Client: My target is a bacteriocin immunity protein: MSKTINEQVFEIIDEMYNDLAHKEIDQHIKDILLIAAKHLSTEDMPAQVVAAKTVNGITIWTMNGKNLLGNENAERIRKLMRIARSEGYKWNATGLGSLGVQF

The starting antibody Fv is: VH: QVQLQESGPGLVKPSQTLSLTCSFSGFSQSPSRISMGWIRQPSGKGLEWLAHIFYLDITFYNPSLKSRLTISKDTSKNQVSLKITSVTAADTAVYFCAHDPQGSGYFDYWGQGTLVTVSS VL: DIQMTQSTSSLSASVGDRVTITCRASQSTKRYPNWYQQKPGKAVKLLIYYDSNLQSGVPSRFSGSGSGTDYTLTISSLQQEDFATYFCQQSWILRFTFGQGTKLEIK

In silico complex, binder last:
Amino acid sequence: MSKTINEQVFEIIDEMYNDLAHKEIDQHIKDILLIAAKHLSTEDMPAQVVAAKTVNGITIWTMNGKNLLGNENAERIRKLMRIARSEGYKWNATGLGSLGVQF
Amino acid sequence: QVQLQESGPGLVKPSQTLSLTCSFSGFSQSPSRISMGWIRQPSGKGLEWLAHIFYLDITFYNPSLKSRLTISKDTSKNQVSLKITSVTAADTAVYFCAHDPQGSGYFDYWGQGTLVTVSS
Amino acid sequence: DIQMTQSTSSLSASVGDRVTITCRASQSTKRYPNWYQQKPGKAVKLLIYYDSNLQSGVPSRFSGSGSGTDYTLTISSLQQEDFATYFCQQSWILRFTFGQGTKLEIK
Repeated sequence: MSKTINEQVFEIIDEMYNDLAHKEIDQHIKDILLIAAKHLSTEDMPAQVVAAKTVNGITIWTMNGKNLLGNENAERIRKLMRIARSEGYKWNATGLGSLGVQF
Repeated sequence: QVQLQESGPGLVKPSQTLSLTCSFSGFSQSPSRISMGWIRQPSGKGLEWLAHIFYLDITFYNPSLKSRLTISKDTSKNQVSLKITSVTAADTAVYFCAHDPQGSGYFDYWGQGTLVTVSS
Repeated sequence: DIQMTQSTSSLSASVGDRVTITCRASQSTKRYPNWYQQKPGKAVKLLIYYDSNLQSGVPSRFSGSGSGTDYTLTISSLQQEDFATYFCQQSWILRFTFGQGTKLEIK
């Protein structure tokens, strides 16, 4: 059974949220995952964009090493990055700064 | 103490819209941080999840029903509501609201349920 | 979608028995089911969340376990008040699915 890109991203986001919901992790990371899930559910944003914005947001809240997500979530983040760069959707490389690429 | 109370019309005719309300109280969290789900149970059958509203007013719906469902929250009244359009006899069930602590995906407190019968 | 299946719809047991109720997920996941108890005329009660954590006020005779696709609720020494219907539920935020229920009856 073939999953759509939307379903693939949704499943990854759901897995991450369920794993992190009860951990001592910054609430902003949990909020990012829930907001991403909403966009996937309503389909008001392309799944590759949702994946990119999720990775960018999580990166901001983990960049100083204060929020350790674990090996399984690191792999999920790598999957999201591959989807964000997947053929059929191209990030515009002309943007300055990252503020417009997160939630 | 936490209290959840469903209210509904009891009897609804086919093709009408079913409206349900869950009144909640006794939570230590702000009403805006409260997450709730609606679950139904036809007589003698299992539980079926219908809709969920998380904190931040983020909503999700059972995919098999989502075109007919609307969940909303009114924090000024401490209420979560569910509407189901175009009802049929298959919508006859006991309807429960249930609290999802911190959006964690389980239901720690349930209302006692309200029976809705769809009858011509 | 992940389906939760409780293949046994009804189970007969006596007070004092050790009882095991099973629940199977349609896919292997790292998800821990939640377990609920339902008695006629009473609110549904959470027993176990995330497979092994007892909800406050739930007696220690209740426990959950399992791995892969197969999960169990165990009652180590059945009491009169434990005769009820038991549901498993997958703990996903976007897909809330319940098993069909297992009715535990006196025999």

How does it sit on the target?

Consultant: All structures and binding effects here are computed predictions, not measurements. I label binder residues HC or LC, for heavy or light chain, and number each chain sequentially. Unlabelled residues are the target's.

The site is mostly helical. In CDR-H2, HC F54, Y55, I58 and F60 gather around target L34, with hydrogen bonds from this loop to Q27, D31 and K38. CDR-H3 reaches Y17, while CDR-L3 lies against F10, D14, Y17 and A37. This design is our first baseline.

Client: LC K30, in CDR-L1, forms a salt bridge with E72. How does K30R change affinity for the target?

Consultant: It probably leaves it unchanged, so the baseline stays. Arginine loses the bridge and sits near the like-charged R76, which suggests that the bridge contributes little.

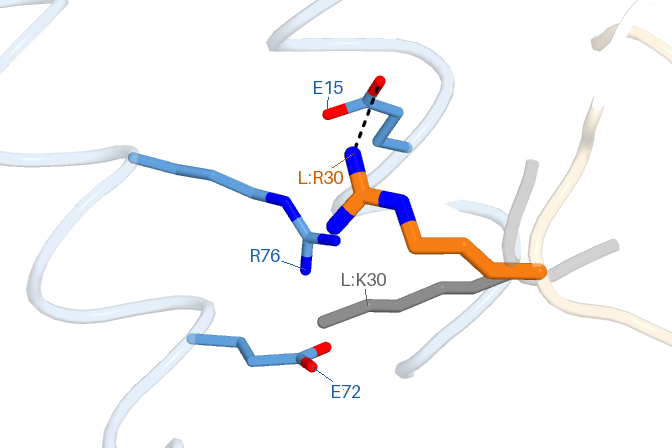
LC K30R near target E15, E72 and R76, with the old side chain gray, the new one orange and target residues blue. These views use one predicted model apiece and draw its polar contacts as dashes; some don't hold up in repeat predictions, and the text doesn't count them.

Client: HC G103, in CDR-H3, makes a backbone hydrogen bond to Y17. Tell me if G103L compromises binding.

Consultant: Yes, predicted binding is severely compromised. No reliable pose emerges, but the close backbone approach may leave no room for a side chain.

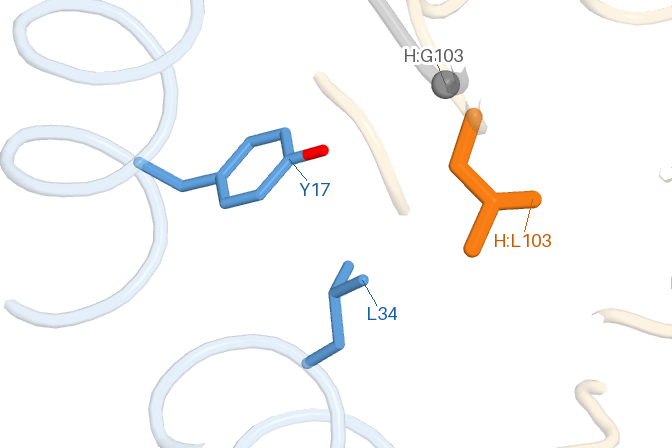
HC G103L with target Y17 and L34.

Client: HC Y106, also in CDR-H3, grazes H22. What happens to binding in the Y106H variant?

Consultant: It likely stays put. Histidine makes no consistent target contact, and there is apparently little to lose here.

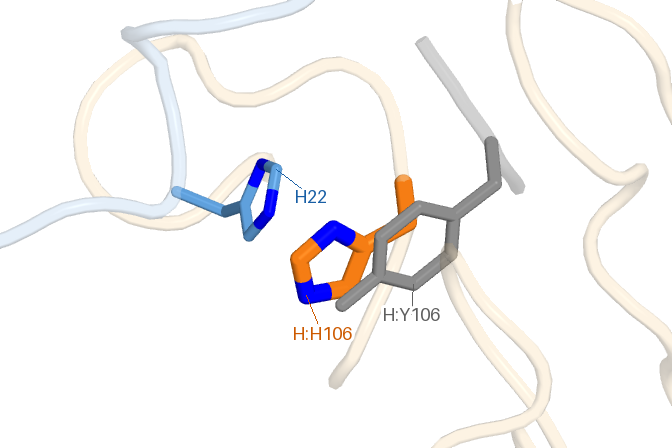
HC Y106H with target H22.

Client: LC R95, in CDR-L3, only brushes F10. How does R95M change affinity?

Consultant: It probably makes no real difference. Methionine has no lasting contact, but its neighbors shift. LC S91 gains a hydrogen bond to N18, and LC L94 gains a backbone bond to D14 while trading F10 for Y17. LC W92 and LC I93 lose packing, so the changes may cancel.

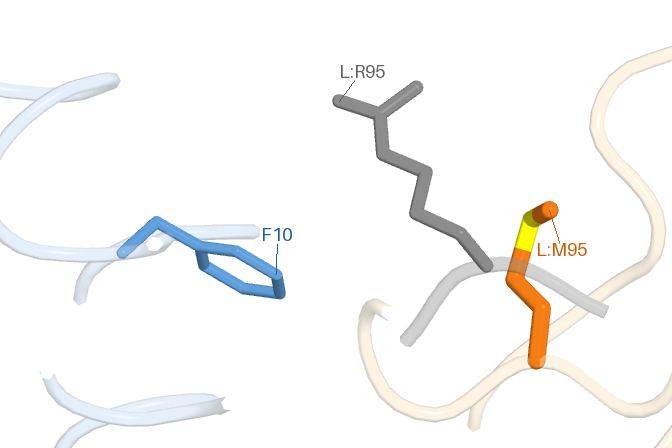
LC R95M with target F10.

Client: LC R31, in CDR-L1, lightly touches D14 and N18. Tell me if R31Y compromises binding.

Consultant: No, predicted binding is intact, at about the same level. Tyrosine hydrogen-bonds to D19 and rests against D19 and H22. These added contacts bring no evident gain, so the baseline keeps arginine.

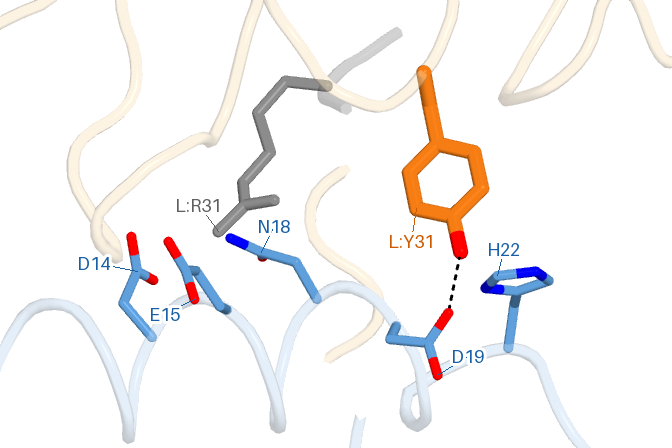
LC R31Y with target D14, E15, N18, D19 and H22.

Client: HC F54, in CDR-H2, leans on L34. What happens to binding in the F54W variant?

Consultant: It likely goes down sharply. The complex has no trustworthy pose, perhaps because the larger ring cannot fit among the side chains surrounding L34.

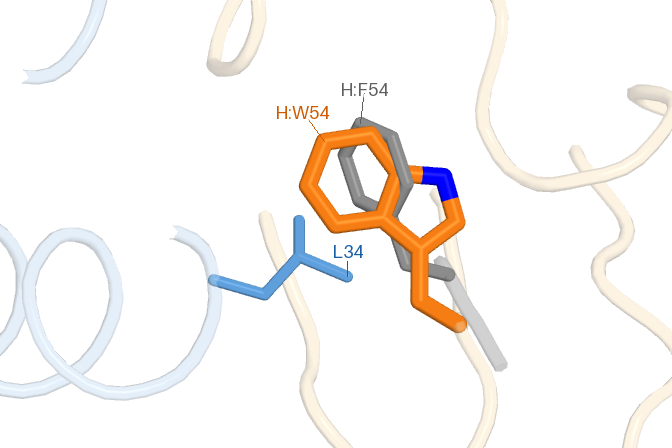
HC F54W with target L34.

Client: At that same contact with L34, how does HC F54I change affinity?

Consultant: It probably leaves it unchanged. Isoleucine still meets L34, with small packing shifts elsewhere. The position seems to accept a hydrophobic side chain without a ring, provided it isn't too bulky.

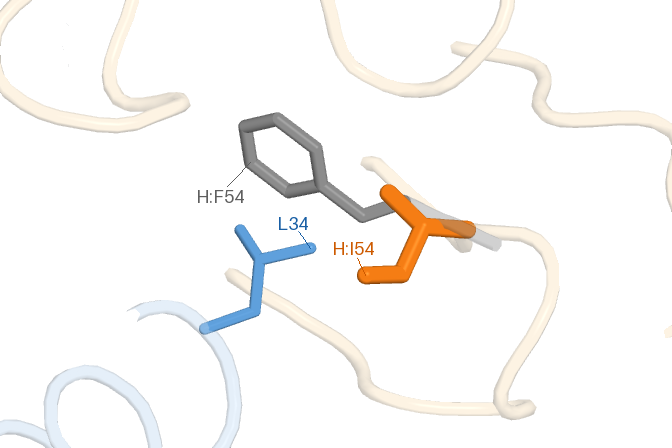
HC F54I with target L34.

Client: HC R33, in CDR-H1, just reaches Q27. Tell me if R33Y compromises binding.

Consultant: Yes, binding is predicted to weaken, and the pose becomes uncertain. Such a faint original contact doesn't explain the loss.

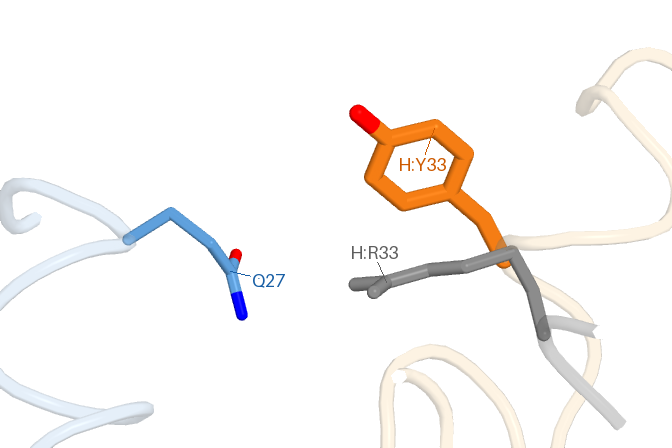
HC R33Y with target Q27.

Client: Back at HC G103, with its backbone bond to Y17, what happens to binding in the G103Y variant?

Consultant: It likely falls steeply, with no dependable pose. Since both leucine and tyrosine fare badly, I infer that the loop needs glycine's small size or its backbone flexibility.

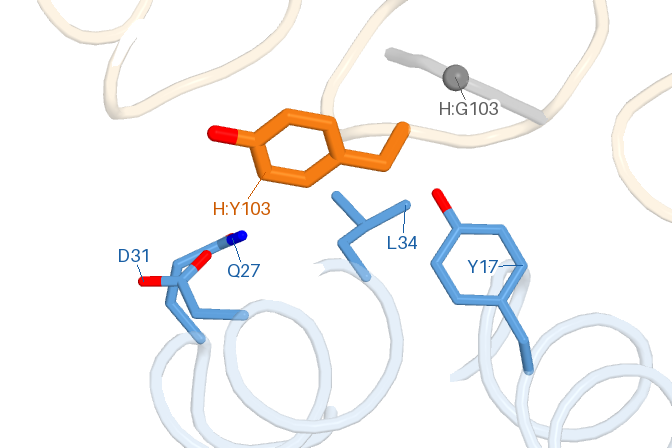
HC G103Y with target Y17, Q27, D31 and L34.

Client: LC I93, in CDR-L3, lies against Y17 and makes backbone hydrogen bonds to D14 and N18. How does I93V change affinity?

Consultant: It probably stays about the same. Valine keeps the bond to D14 and nestles against F10 and D14, giving up Y17 and N18. A similar branched side chain seems sufficient to hold the backbone by D14.

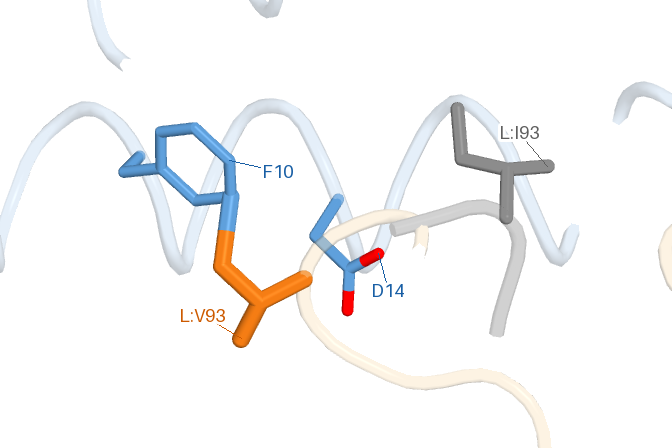
LC I93V with target F10 and D14, the old binder overlaid on the new pose.

Client: HC T59, in CDR-H2, hydrogen-bonds to K38. Tell me if T59W compromises binding.

Consultant: No, it is expected to hold steady. Tryptophan lies against K38, so packing may make up for the lost hydrogen bond. The baseline is still the starting design.

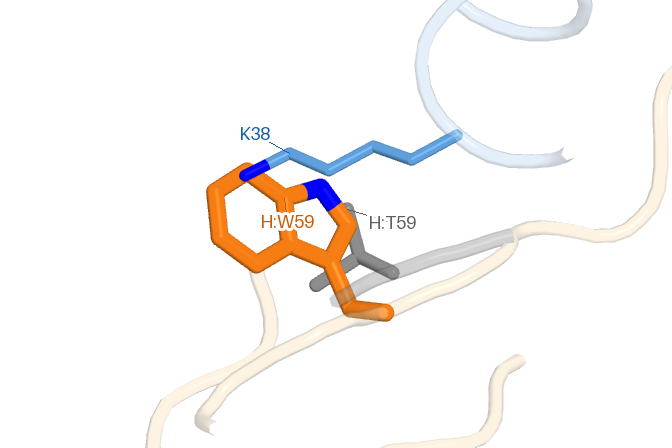
HC T59W with target K38.

Client: LC L94, in CDR-L3, contacts F10, D14 and A37. What happens to binding in the L94T variant?

Consultant: It likely goes up, and this becomes the baseline. Threonine retains only the F10 contact, so added packing at this position isn't the explanation. A smaller, polar side chain may sit more comfortably near the charged D14.

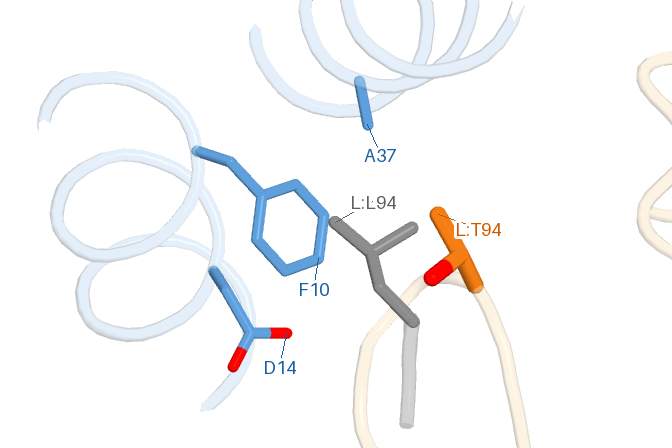
LC L94T with target F10, D14 and A37.

Client: In that baseline, neighboring LC W92 rests on F10 and D14. How does W92T change affinity?

Consultant: It probably raises it, so both threonines carry forward. The new one touches the same two residues. Meanwhile LC I93 exchanges L34 for I13, and LC K30 gains a backbone hydrogen bond to N18. Removing bulk may let the loop settle better against the helix.

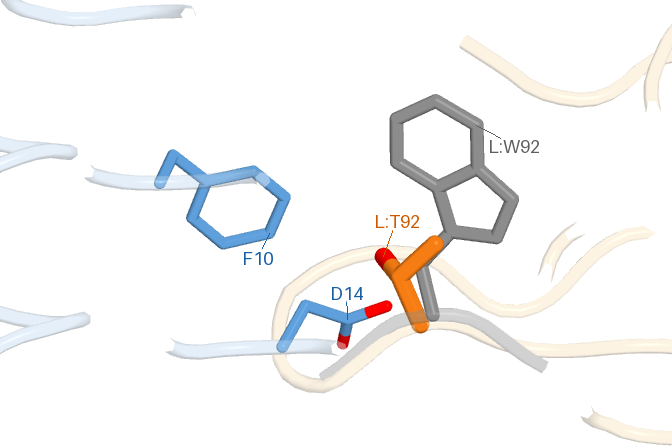
LC W92T with target F10 and D14.

Client: LC I93 now sits among I13, D14, Y17 and A37, with its backbone bond to D14. Tell me if I93Y compromises binding.

Consultant: Yes, the predicted loss is large, so isoleucine stays. There is no credible pose to inspect. Given that valine is tolerated in the earlier baseline, tyrosine is plausibly too large for this space.

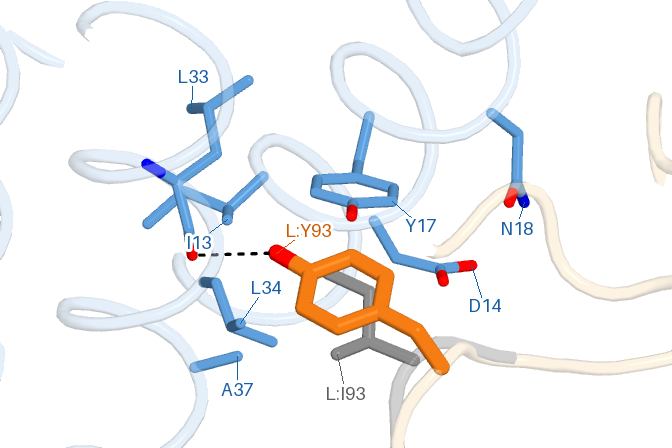
LC I93Y with target I13, D14, Y17, N18, L33, L34 and A37.

Client: HC Y55, in CDR-H2, hydrogen-bonds to Q27 and lies against Q27, D31 and L34. What happens to binding in the Y55R variant?

Consultant: It likely goes up, and the mutation joins the baseline. Arginine stays against Q27 and forms a salt bridge with D31. That charge pairing appears to outweigh losing the L34 contact, the Q27 hydrogen bond and LC K30's bond to N18.

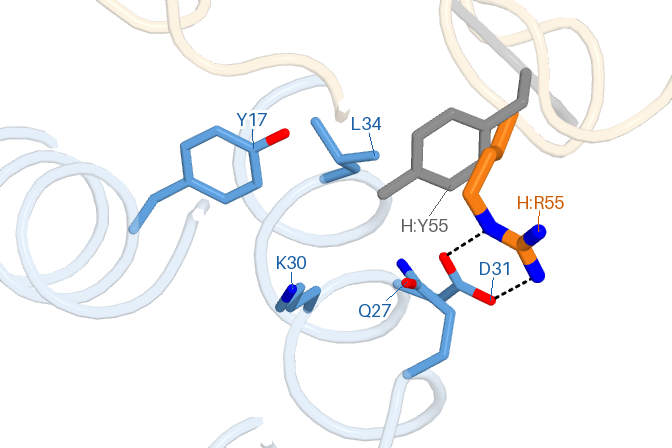
HC Y55R with target Y17, Q27, K30, D31 and L34.

Client: Which design comes out best overall?

Consultant: The one combining LC L94T, LC W92T and HC Y55R. Its predicted binding is far better than the starting design's, and its interface is modelled with confidence.

Its sequence is: VH: QVQLQESGPGLVKPSQTLSLTCSFSGFSQSPSRISMGWIRQPSGKGLEWLAHIFRLDITFYNPSLKSRLTISKDTSKNQVSLKITSVTAADTAVYFCAHDPQGSGYFDYWGQGTLVTVSS VL: DIQMTQSTSSLSASVGDRVTITCRASQSTKRYPNWYQQKPGKAVKLLIYYDSNLQSGVPSRFSGSGSGTDYTLTISSLQQEDFATYFCQQSTITRFTFGQGTKLEIK

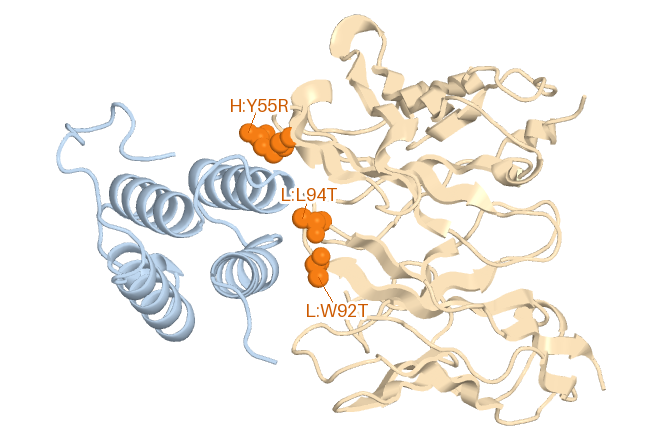
The whole final complex, with the target pale blue, the binder pale orange and side chains that differ from the start as orange spheres.

Client: So what does this target want from a binder?

Consultant: The predictions favor a hydrophobic CDR-H2 face, with HC F54, L56, I58 and F60 covering the helix around L34, I35 and K38, and a positive charge at HC 55 to meet D31. In CDR-L3, they favor small threonines at LC 92 and 94 beside F10. These flank a compact, branched hydrophobic residue at LC 93, whose backbone bonds to D14. In CDR-H3, they favor glycine at HC 103 against Y17.

The mutations at LC 30, 31 and 95 and HC 59 and 106 make little predicted difference in the starting design, though LC R31 forms a salt bridge with D14 in the final one. The predictions argue against tyrosine at HC 33 and, most strongly, against added bulk at HC 54, HC 103 and LC 93.